# Mutating a minibinder against an Actinomycetes ribosomal subunit interface protein

The target was the ribosomal subunit interface protein from Actinomycetes.

Target sequence: MDIHIRTDNNVDITAQLRERIEGDVVNTLDRFSDHLTRLDVSFRNESAGRETADDIRCMVEARPAGQEPVTVTASTGRIATAFSEALNKLDTLLTHKFGRLDDKDSRETIRGR

Starting binder: SQLEELRAEAEEVEKMTNEIGIDPELKKSFEKILAAAFKLIKKMEEEEAEEEKDEEKREKRRRRHRYLAAAIFDVLEEMKDTIEKTRKAQQ

Computed backbone of the complex, before any changes:
Amino acid sequence: MDIHIRTDNNVDITAQLRERIEGDVVNTLDRFSDHLTRLDVSFRNESAGRETADDIRCMVEARPAGQEPVTVTASTGRIATAFSEALNKLDTLLTHKFGRLDDKDSRETIRGR
Amino acid sequence: SQLEELRAEAEEVEKMTNEIGIDPELKKSFEKILAAAFKLIKKMEEEEAEEEKDEEKREKRRRRHRYLAAAIFDVLEEMKDTIEKTRKAQQ
């Protein structure tokens, strides 16, 4: 799975933050890694865009193999929390999309007995 | 991994705060924030060491921990920036 990180509007990503983003992606999406080909992460600093808002907006787009892309967004006052909230939304969405790979693979294994 | 790195950063900021020596009010504020950060990190470490067999509860815990760790990381980075600005003003 390829991870692409982009920034707009003077958002700086430190080496420490980049390492955290990559670690979070691996840890969060490991169980979906066979289904995902690419992840695009983008940040926009709304305070630098002539608005009075000081929010950081993070967008994450995941590309499942052979399926339409999935996009989530989150806005917070800081880069790491904006990314974490977006990643949490994506995790929840992918969990529902693919089911719980351990439990829901066979449409509720317990019921199927 | 993530919590280990976060704890290491909190320890770095604690060391920086003890070396600041300029503004007792700032030092007191940062010590309070660090105490809260270490308490939250310890709690998350303890929860991650506990076996949780319910997949839904385990995933909800992971998402909560991910957000809390990110929030602590953002605060720690702001504290480092503030300390560096204080050191430049002292120079």

All structures and binding effects here were computed, and only experiments could confirm them.

## E55A+E56Q+A70F

The first variant changed three residues in the binder's third helix. E55 lay near the target's like-charged D103, E56 had no stable partner, and A70 rested against the target's A80 and T81. The calculation strongly disfavored the combination, which yielded no reliable binding arrangement. A phenylalanine ring may have been too bulky for the space that alanine filled, although the three mutations could not be judged separately.

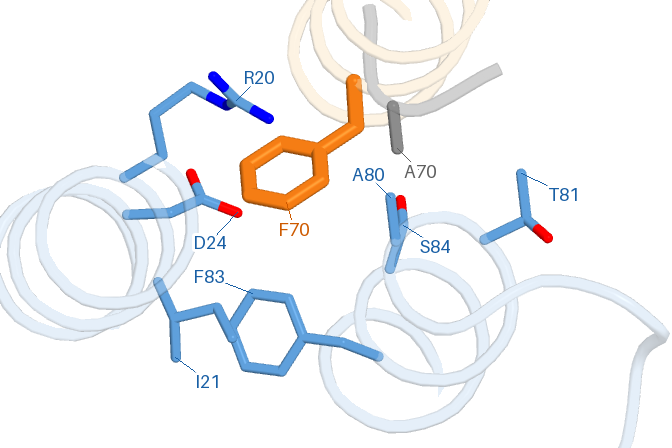
A70F near the target's D24, A80, T81 and S84, with the old side chain gray, the new one orange and target residues blue. In every panel, a dashed line is a polar contact in that particular model; a bond that most other predictions lack is treated as absent in the text.

## R63M

R63, also in helix 3, lay against the target's N88 and shared a backbone hydrogen bond with it. With methionine there, the modelled interface deteriorated. The binder could no longer be placed with confidence. Methionine keeps much of arginine's length but lacks its charged, hydrogen-bonding tip, which probably suited this polar patch.

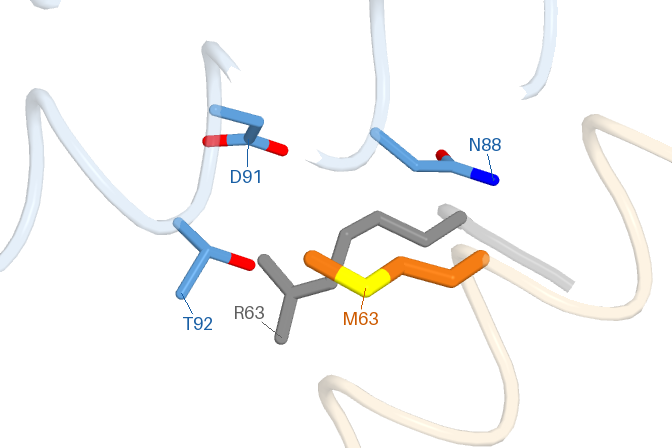
R63M beside the target's N88, D91 and T92.

## E55Y

This variant changed only E55, the helix 3 glutamate near the target's D103. It was favored by the calculation and became the incumbent, the design against which further variants were compared. Y55 formed a hydrogen bond with the target's R31. The gain plausibly came from removing a repulsion between acids while supplying a neutral side chain that could reach a new partner.

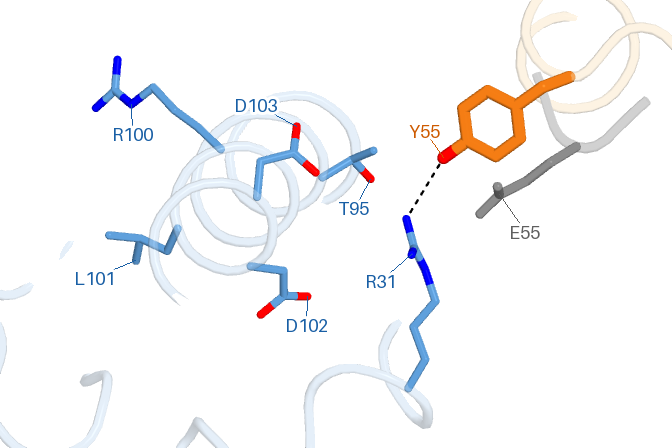
E55Y with the target's R31, T95 and D103.

## E12K

E12, in the binder's first helix, had no lasting contact with the target. Reversing its charge was disfavored. K12 found no partner either, but the binder's F73 lost its packing against the target's Q16 and L17, and the binder's D74 lost its hydrogen bond to the backbone of target A80. The effect therefore seemed indirect, perhaps a small change in how the binder sat.

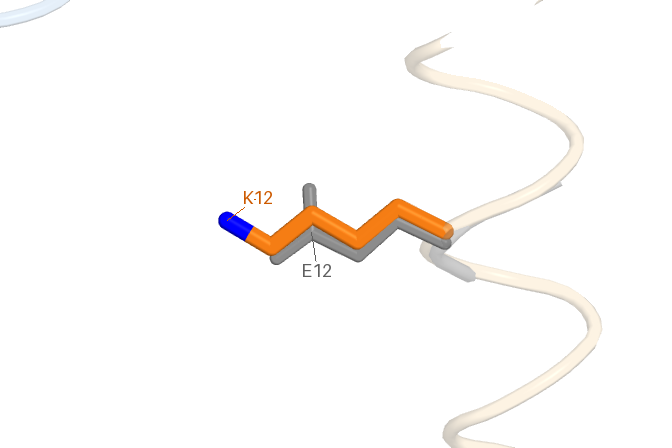
E12K, with the old binder overlaid on the new pose and no target residue near enough to draw.

## E59R

E59 in helix 3 sat close to another acid, the target's D91. When it became arginine, the modelled interface deteriorated sharply. No dependable pose emerged, so there were no contacts to explain the result. Opposite charges should attract, but that argument was not enough to predict the outcome in this sequence background.

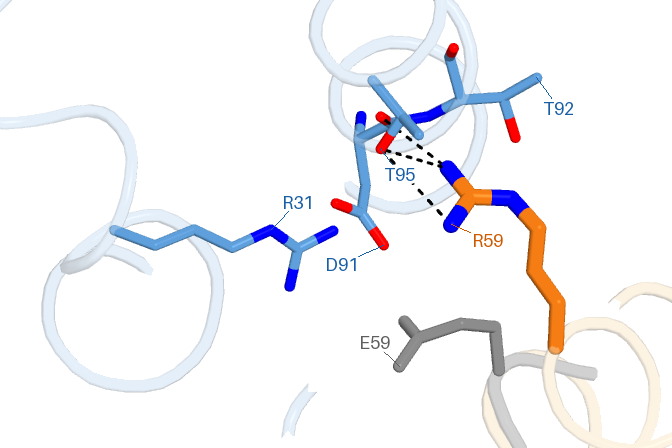
E59R among the target's R31, D91, T92 and T95.

## Q2L

Q2, at the start of helix 1, only grazed the target's R20, G23, D24 and N27 in the incumbent. Leucine was heavily disfavored. It held no contact, and the binder shifted. Salt bridges appeared from binder R66 to target D91 and from binder D74 to target R78, but the binder's A70 left target T81 and its F73 left target Q16 and L17. A hydrophobic side chain probably suited this polar edge poorly, and the new charge pairs apparently could not replace the lost packing.

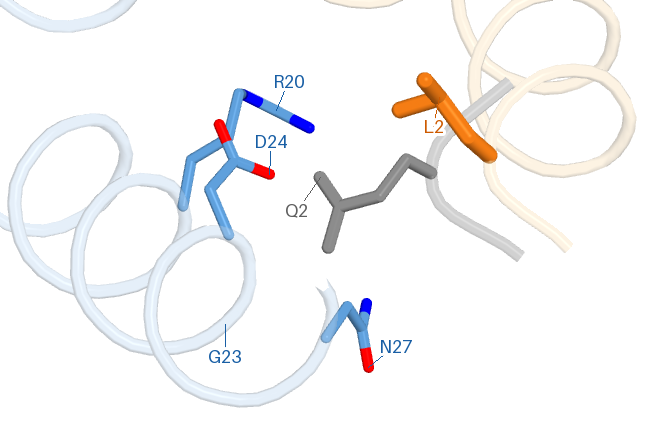
Q2L facing the target's R20, G23, D24 and N27.

## Y67M

Y67, midway along helix 3, packed against the target's T81 and E85 and had a backbone hydrogen bond with its S84. The modelled interface improved with methionine, and this variant became the incumbent. M67 lay against the target's S84 and E85. The binder's K80 gained a hydrogen bond to target Q16, while its R66 gave up a backbone hydrogen bond with target S84. A slim, flexible side chain may have fitted the target helix better than a rigid ring.

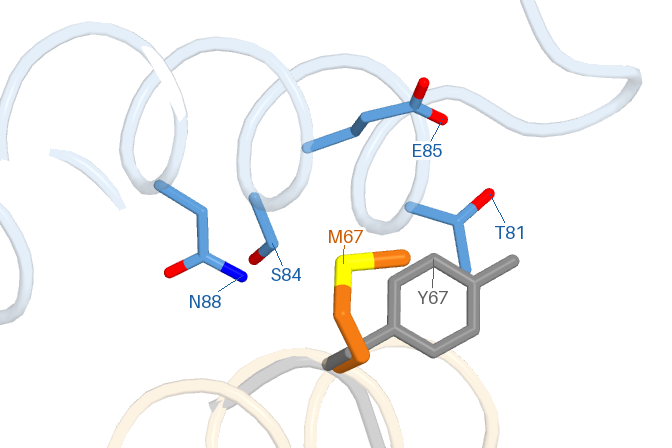
Y67M by the target's T81, S84, E85 and N88, with the old binder overlaid on the new pose.

## I83N

The binder's I83, late in helix 3, made no persistent contact with the target. The calculation favored asparagine, and I83N was carried forward alongside E55Y and Y67M. The new residue also stayed clear of the target, so the contacts did not explain the gain. An effect on the binder's own helix packing was one possibility.

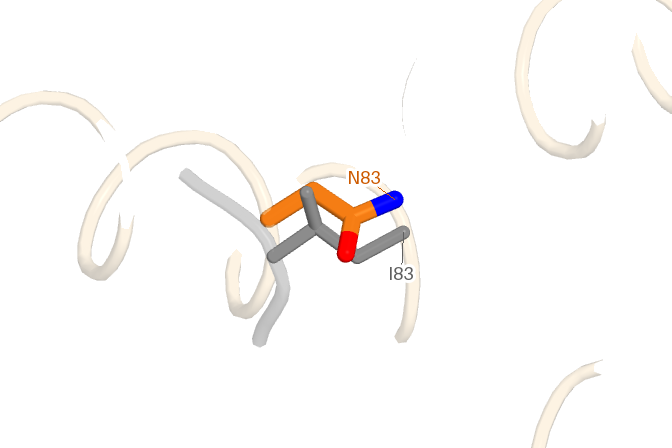
I83N, with no target residue close enough to show.

## K88A

The binder's K88, near the end of helix 3, also lacked a target partner. Trimming it to alanine left the prediction essentially unchanged, and the incumbent stayed. Alanine made no contact either, suggesting that this position contributed little to recognition.

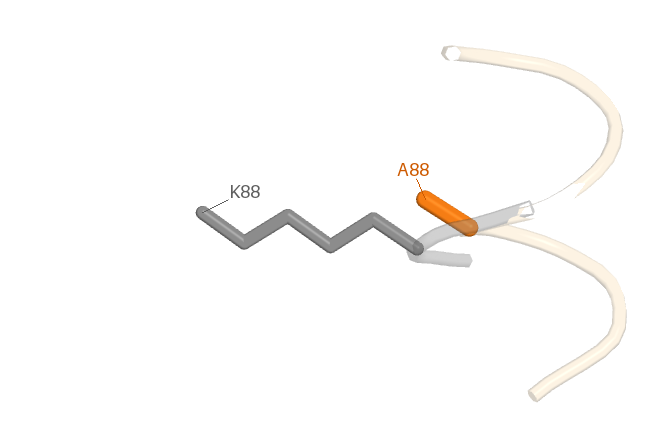
K88A, too far from the target for any of its residues to be drawn.

## A71Q

A71 in helix 3 just brushed the target's T81. Glutamine was neither favored nor disfavored, and was not kept. Q71 packed against T81, but the binder's A70 lost its own contact with that residue. The binder's R66 meanwhile traded a salt bridge with target D91 for packing on target L87. These gains and losses may simply have cancelled.

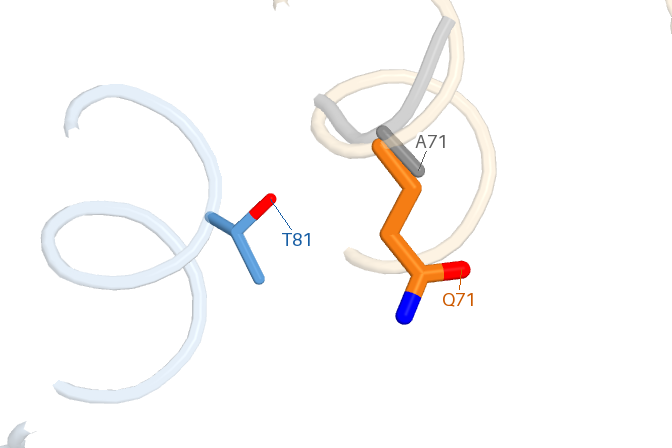
A71Q next to the target's T81.

## A69D

A69, another helix 3 residue, made only glancing contact with the target's R20. Aspartate caused a large deterioration of the modelled interface. D69 still only skimmed R20 and formed no salt bridge with it, although one appeared between binder E52 and target R100. The contacts offered little explanation. Aspartate is a poor helix former and is costly to shield from water, and either property could have mattered.

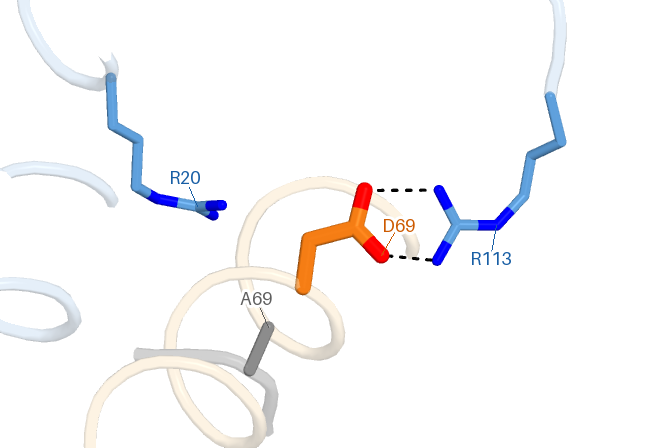
A69D with the target's R20 and R113.

## E78A

The binder's E78, in helix 3, formed a salt bridge with the target's R78, a loop residue that happens to share its number. The calculation disfavored alanine. The shortened side chain no longer engaged the target, and the loss of the charge pair was the likeliest cause.

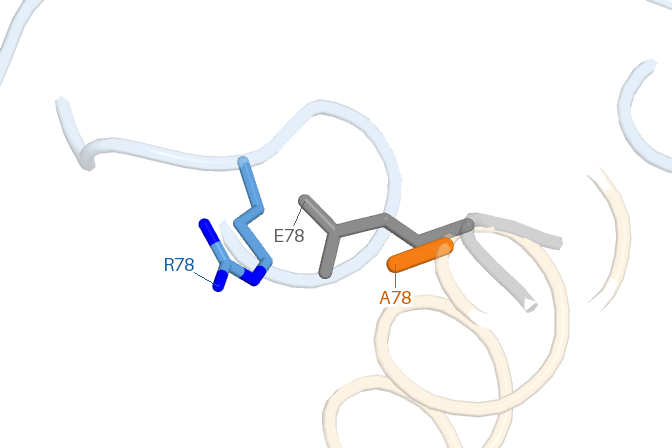
The binder's E78A mutation opposite the target's R78.

## K32A+E59R+V75S

K32, in the binder's second helix, had no regular target contact. In helix 3, E59 still lay near the target's D91, and V75 lightly touched the target's R78. Together the mutations improved the modelled interface, and all three passed into the incumbent.

A32 remained unengaged. R59 formed a salt bridge with target D91 and packed against target T95, despite approaching the like-charged target R31. S75 hydrogen-bonded to target R78, with which the binder's A71 also gained a backbone hydrogen bond. Binder R63 lost its backbone hydrogen bond with target N88, and binder A70 lost its packing on target T81. The new polar contacts plausibly helped, but no single mutation could take the credit. Since E59R had been strongly disfavored alone in an earlier incumbent, its effect seemed to depend on the surrounding sequence.

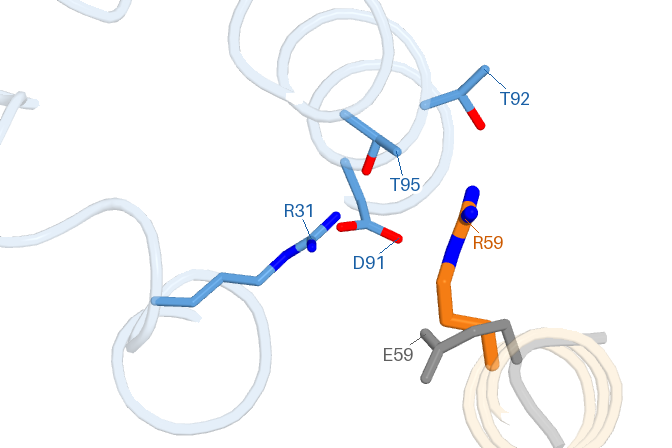
E59R in the triple variant, with the target's R31, D91, T92 and T95.

## Q2R+K60E+A71Q

Q2 in helix 1 still grazed the target around R20 and D24. In helix 3, K60 had no settled partner and A71 had its backbone hydrogen bond with target R78. The calculation rated this variant about level with the incumbent, which was retained. R2 packed and formed a salt bridge with target D24 and hydrogen-bonded to the backbone of target R20, but also approached that residue's positive charge. E60 made no contact, and Q71 kept the backbone bond. Attraction and repulsion may have balanced.

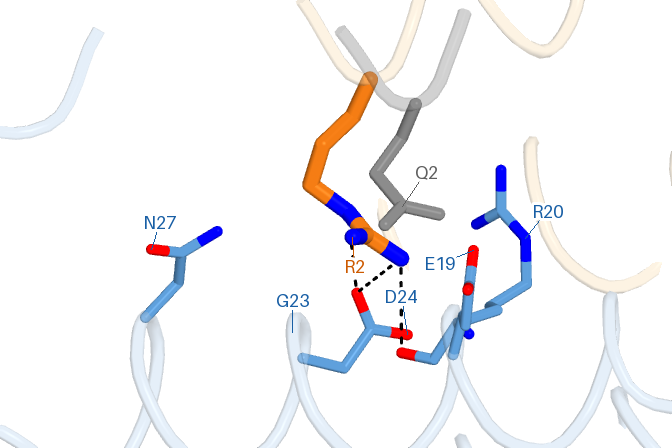
Q2R in the triple variant, near the target's R20, G23, D24 and N27.

## Q2R

Here the lightly engaged Q2 was mutated alone. The modelled interface again held about steady, so the incumbent remained. R2 lay against the target's G23 and D24, forming a salt bridge with D24 while sitting near the like-charged R20. Binder D74 gained a salt bridge with target R78, but binder R59 slipped off target T95 and binder R63 lost its salt bridge with target D91. Gains at this edge seemed to be offset elsewhere.

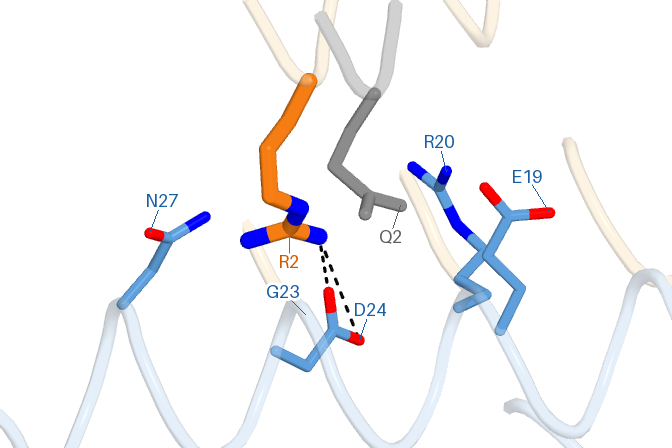
Q2R alone, beside the target's R20, G23, D24 and N27.

## R59K

R59 in helix 3 paired with the target's D91, rested on its T95 and lay near its R31. Lysine made little difference to the calculation and was not adopted. K59 kept no consistent contact, suggesting that the arginine's interactions were dispensable, perhaps because repulsion from R31 had offset their benefit.

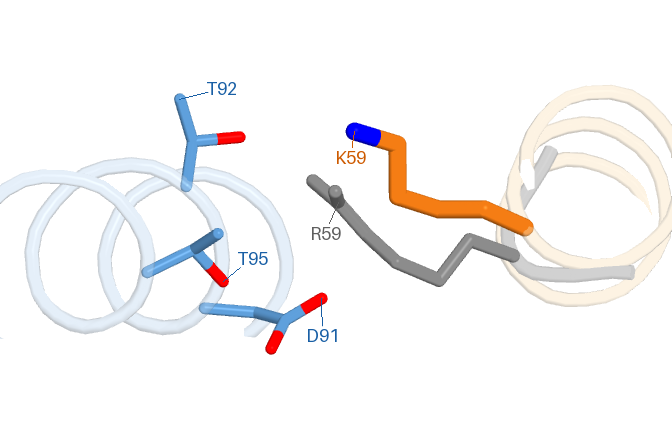
R59K near the target's D91, T92 and T95.

## E9D+R62H+F73E

E9 in helix 1 skimmed the target's Q16, and R62 in helix 3 had no stable contact. F73, further along that helix, packed against the target's Q16, L17, R20 and A80. The set was strongly disfavored, and no credible complex was modelled. Replacing a well-packed aromatic ring with a charge was the most likely cause, though the other two mutations may have contributed.

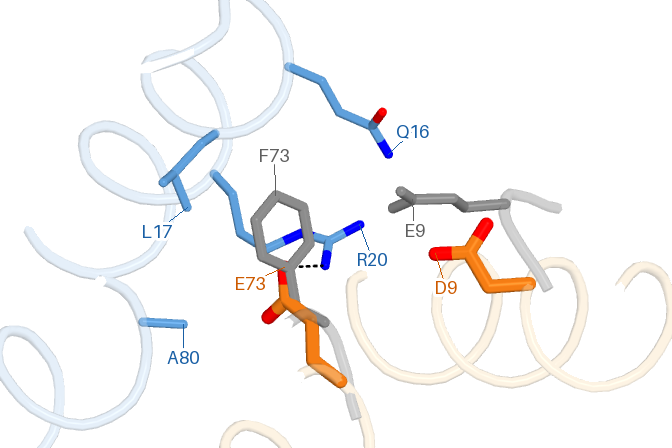
F73E and E9D with the target's Q16, L17, R20 and A80.

## E25K

E25, in binder helix 2, had no sustained contact with the target. This charge reversal left the modelled interface about as good as before and was not kept. K25 was likewise unengaged, consistent with a tolerant surface position. Binder Q2 gained a hydrogen bond to the backbone of target R20 and binder D74 a salt bridge with target R78, without evident benefit.

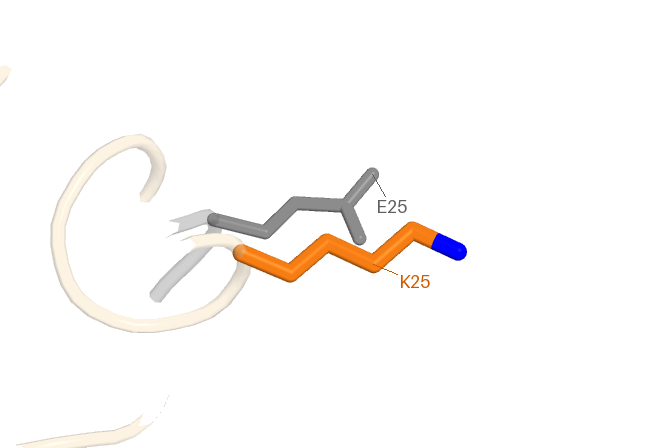
E25K, with no target residue within drawing range.

## Q2K+L6D+A69V

Q2 and L6 in helix 1 and A69 in helix 3 all lightly touched the target's R20, with Q2 also skimming its G23, D24 and N27. The modelled interface deteriorated severely, and the binder's position became uncertain. Aspartate and valine both favor helices less than the residues they replaced, so the binder's fold may have suffered, but the individual effects could not be separated.

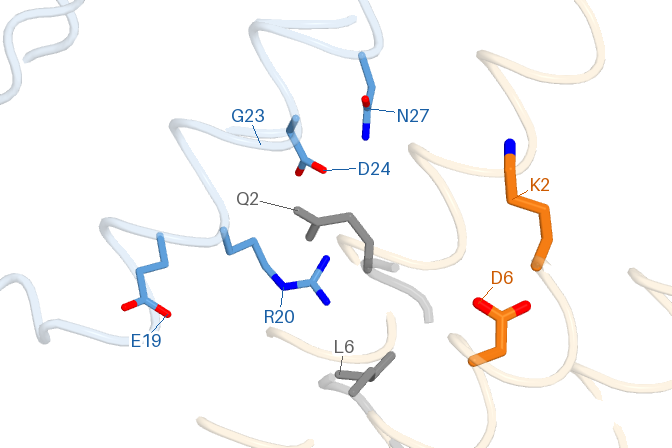
Q2K and L6D by the target's R20, G23, D24 and N27, with the variant overlaid on the earlier design's pose.

## The resulting design

The best design overall carried K32A+E55Y+E59R+Y67M+V75S+I83N. The calculation favored it by a wide margin over the starting binder and modelled its interface with confidence.

Final binder: SQLEELRAEAEEVEKMTNEIGIDPELKKSFEAILAAAFKLIKKMEEEEAEEEKDYEKRRKRRRRHRMLAAAIFDSLEEMKDTNEKTRKAQQ

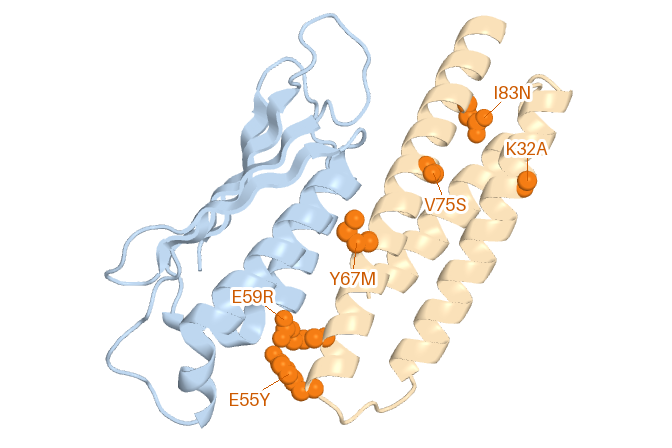
The whole final complex, with the target pale blue, the binder pale orange and side chains that differ from the start as orange spheres.

## What this target wants from a binder

The predictions favored an interface carried by binder helix 3. Its nonpolar contacts came from aromatic F73 against the target's Q16, L17, R20 and A80, small A70 against target A80, and flexible M67 against target S84 and E85.

Polar contacts surrounded this center. Near the target's R78, the preferred design had acidic E78 for a salt bridge, S75 and A71 for hydrogen bonds, and D74, which also bonded to target T81 and the neighboring backbone. Further along, binder R66 engaged target T28 and N88, and binder R63 engaged target N88, D91 and T92. Tyrosine at binder position 55 reached target R31, and binder K80 reached target Q16. Position 59 accepted arginine or lysine in the final background, although arginine was disfavored in an earlier one. Asparagine was preferred to isoleucine at binder position 83 without touching the target.

The predictions argued against removing the charge of binder R63 or E78, and against leucine at position 2, lysine at 12 or aspartate at 69. Bulk at 70 and charge at 73 also looked risky, though both were tested only in combinations. Above all, the calculation favored preserving the packing around F73, whose loss was not made up by extra salt bridges.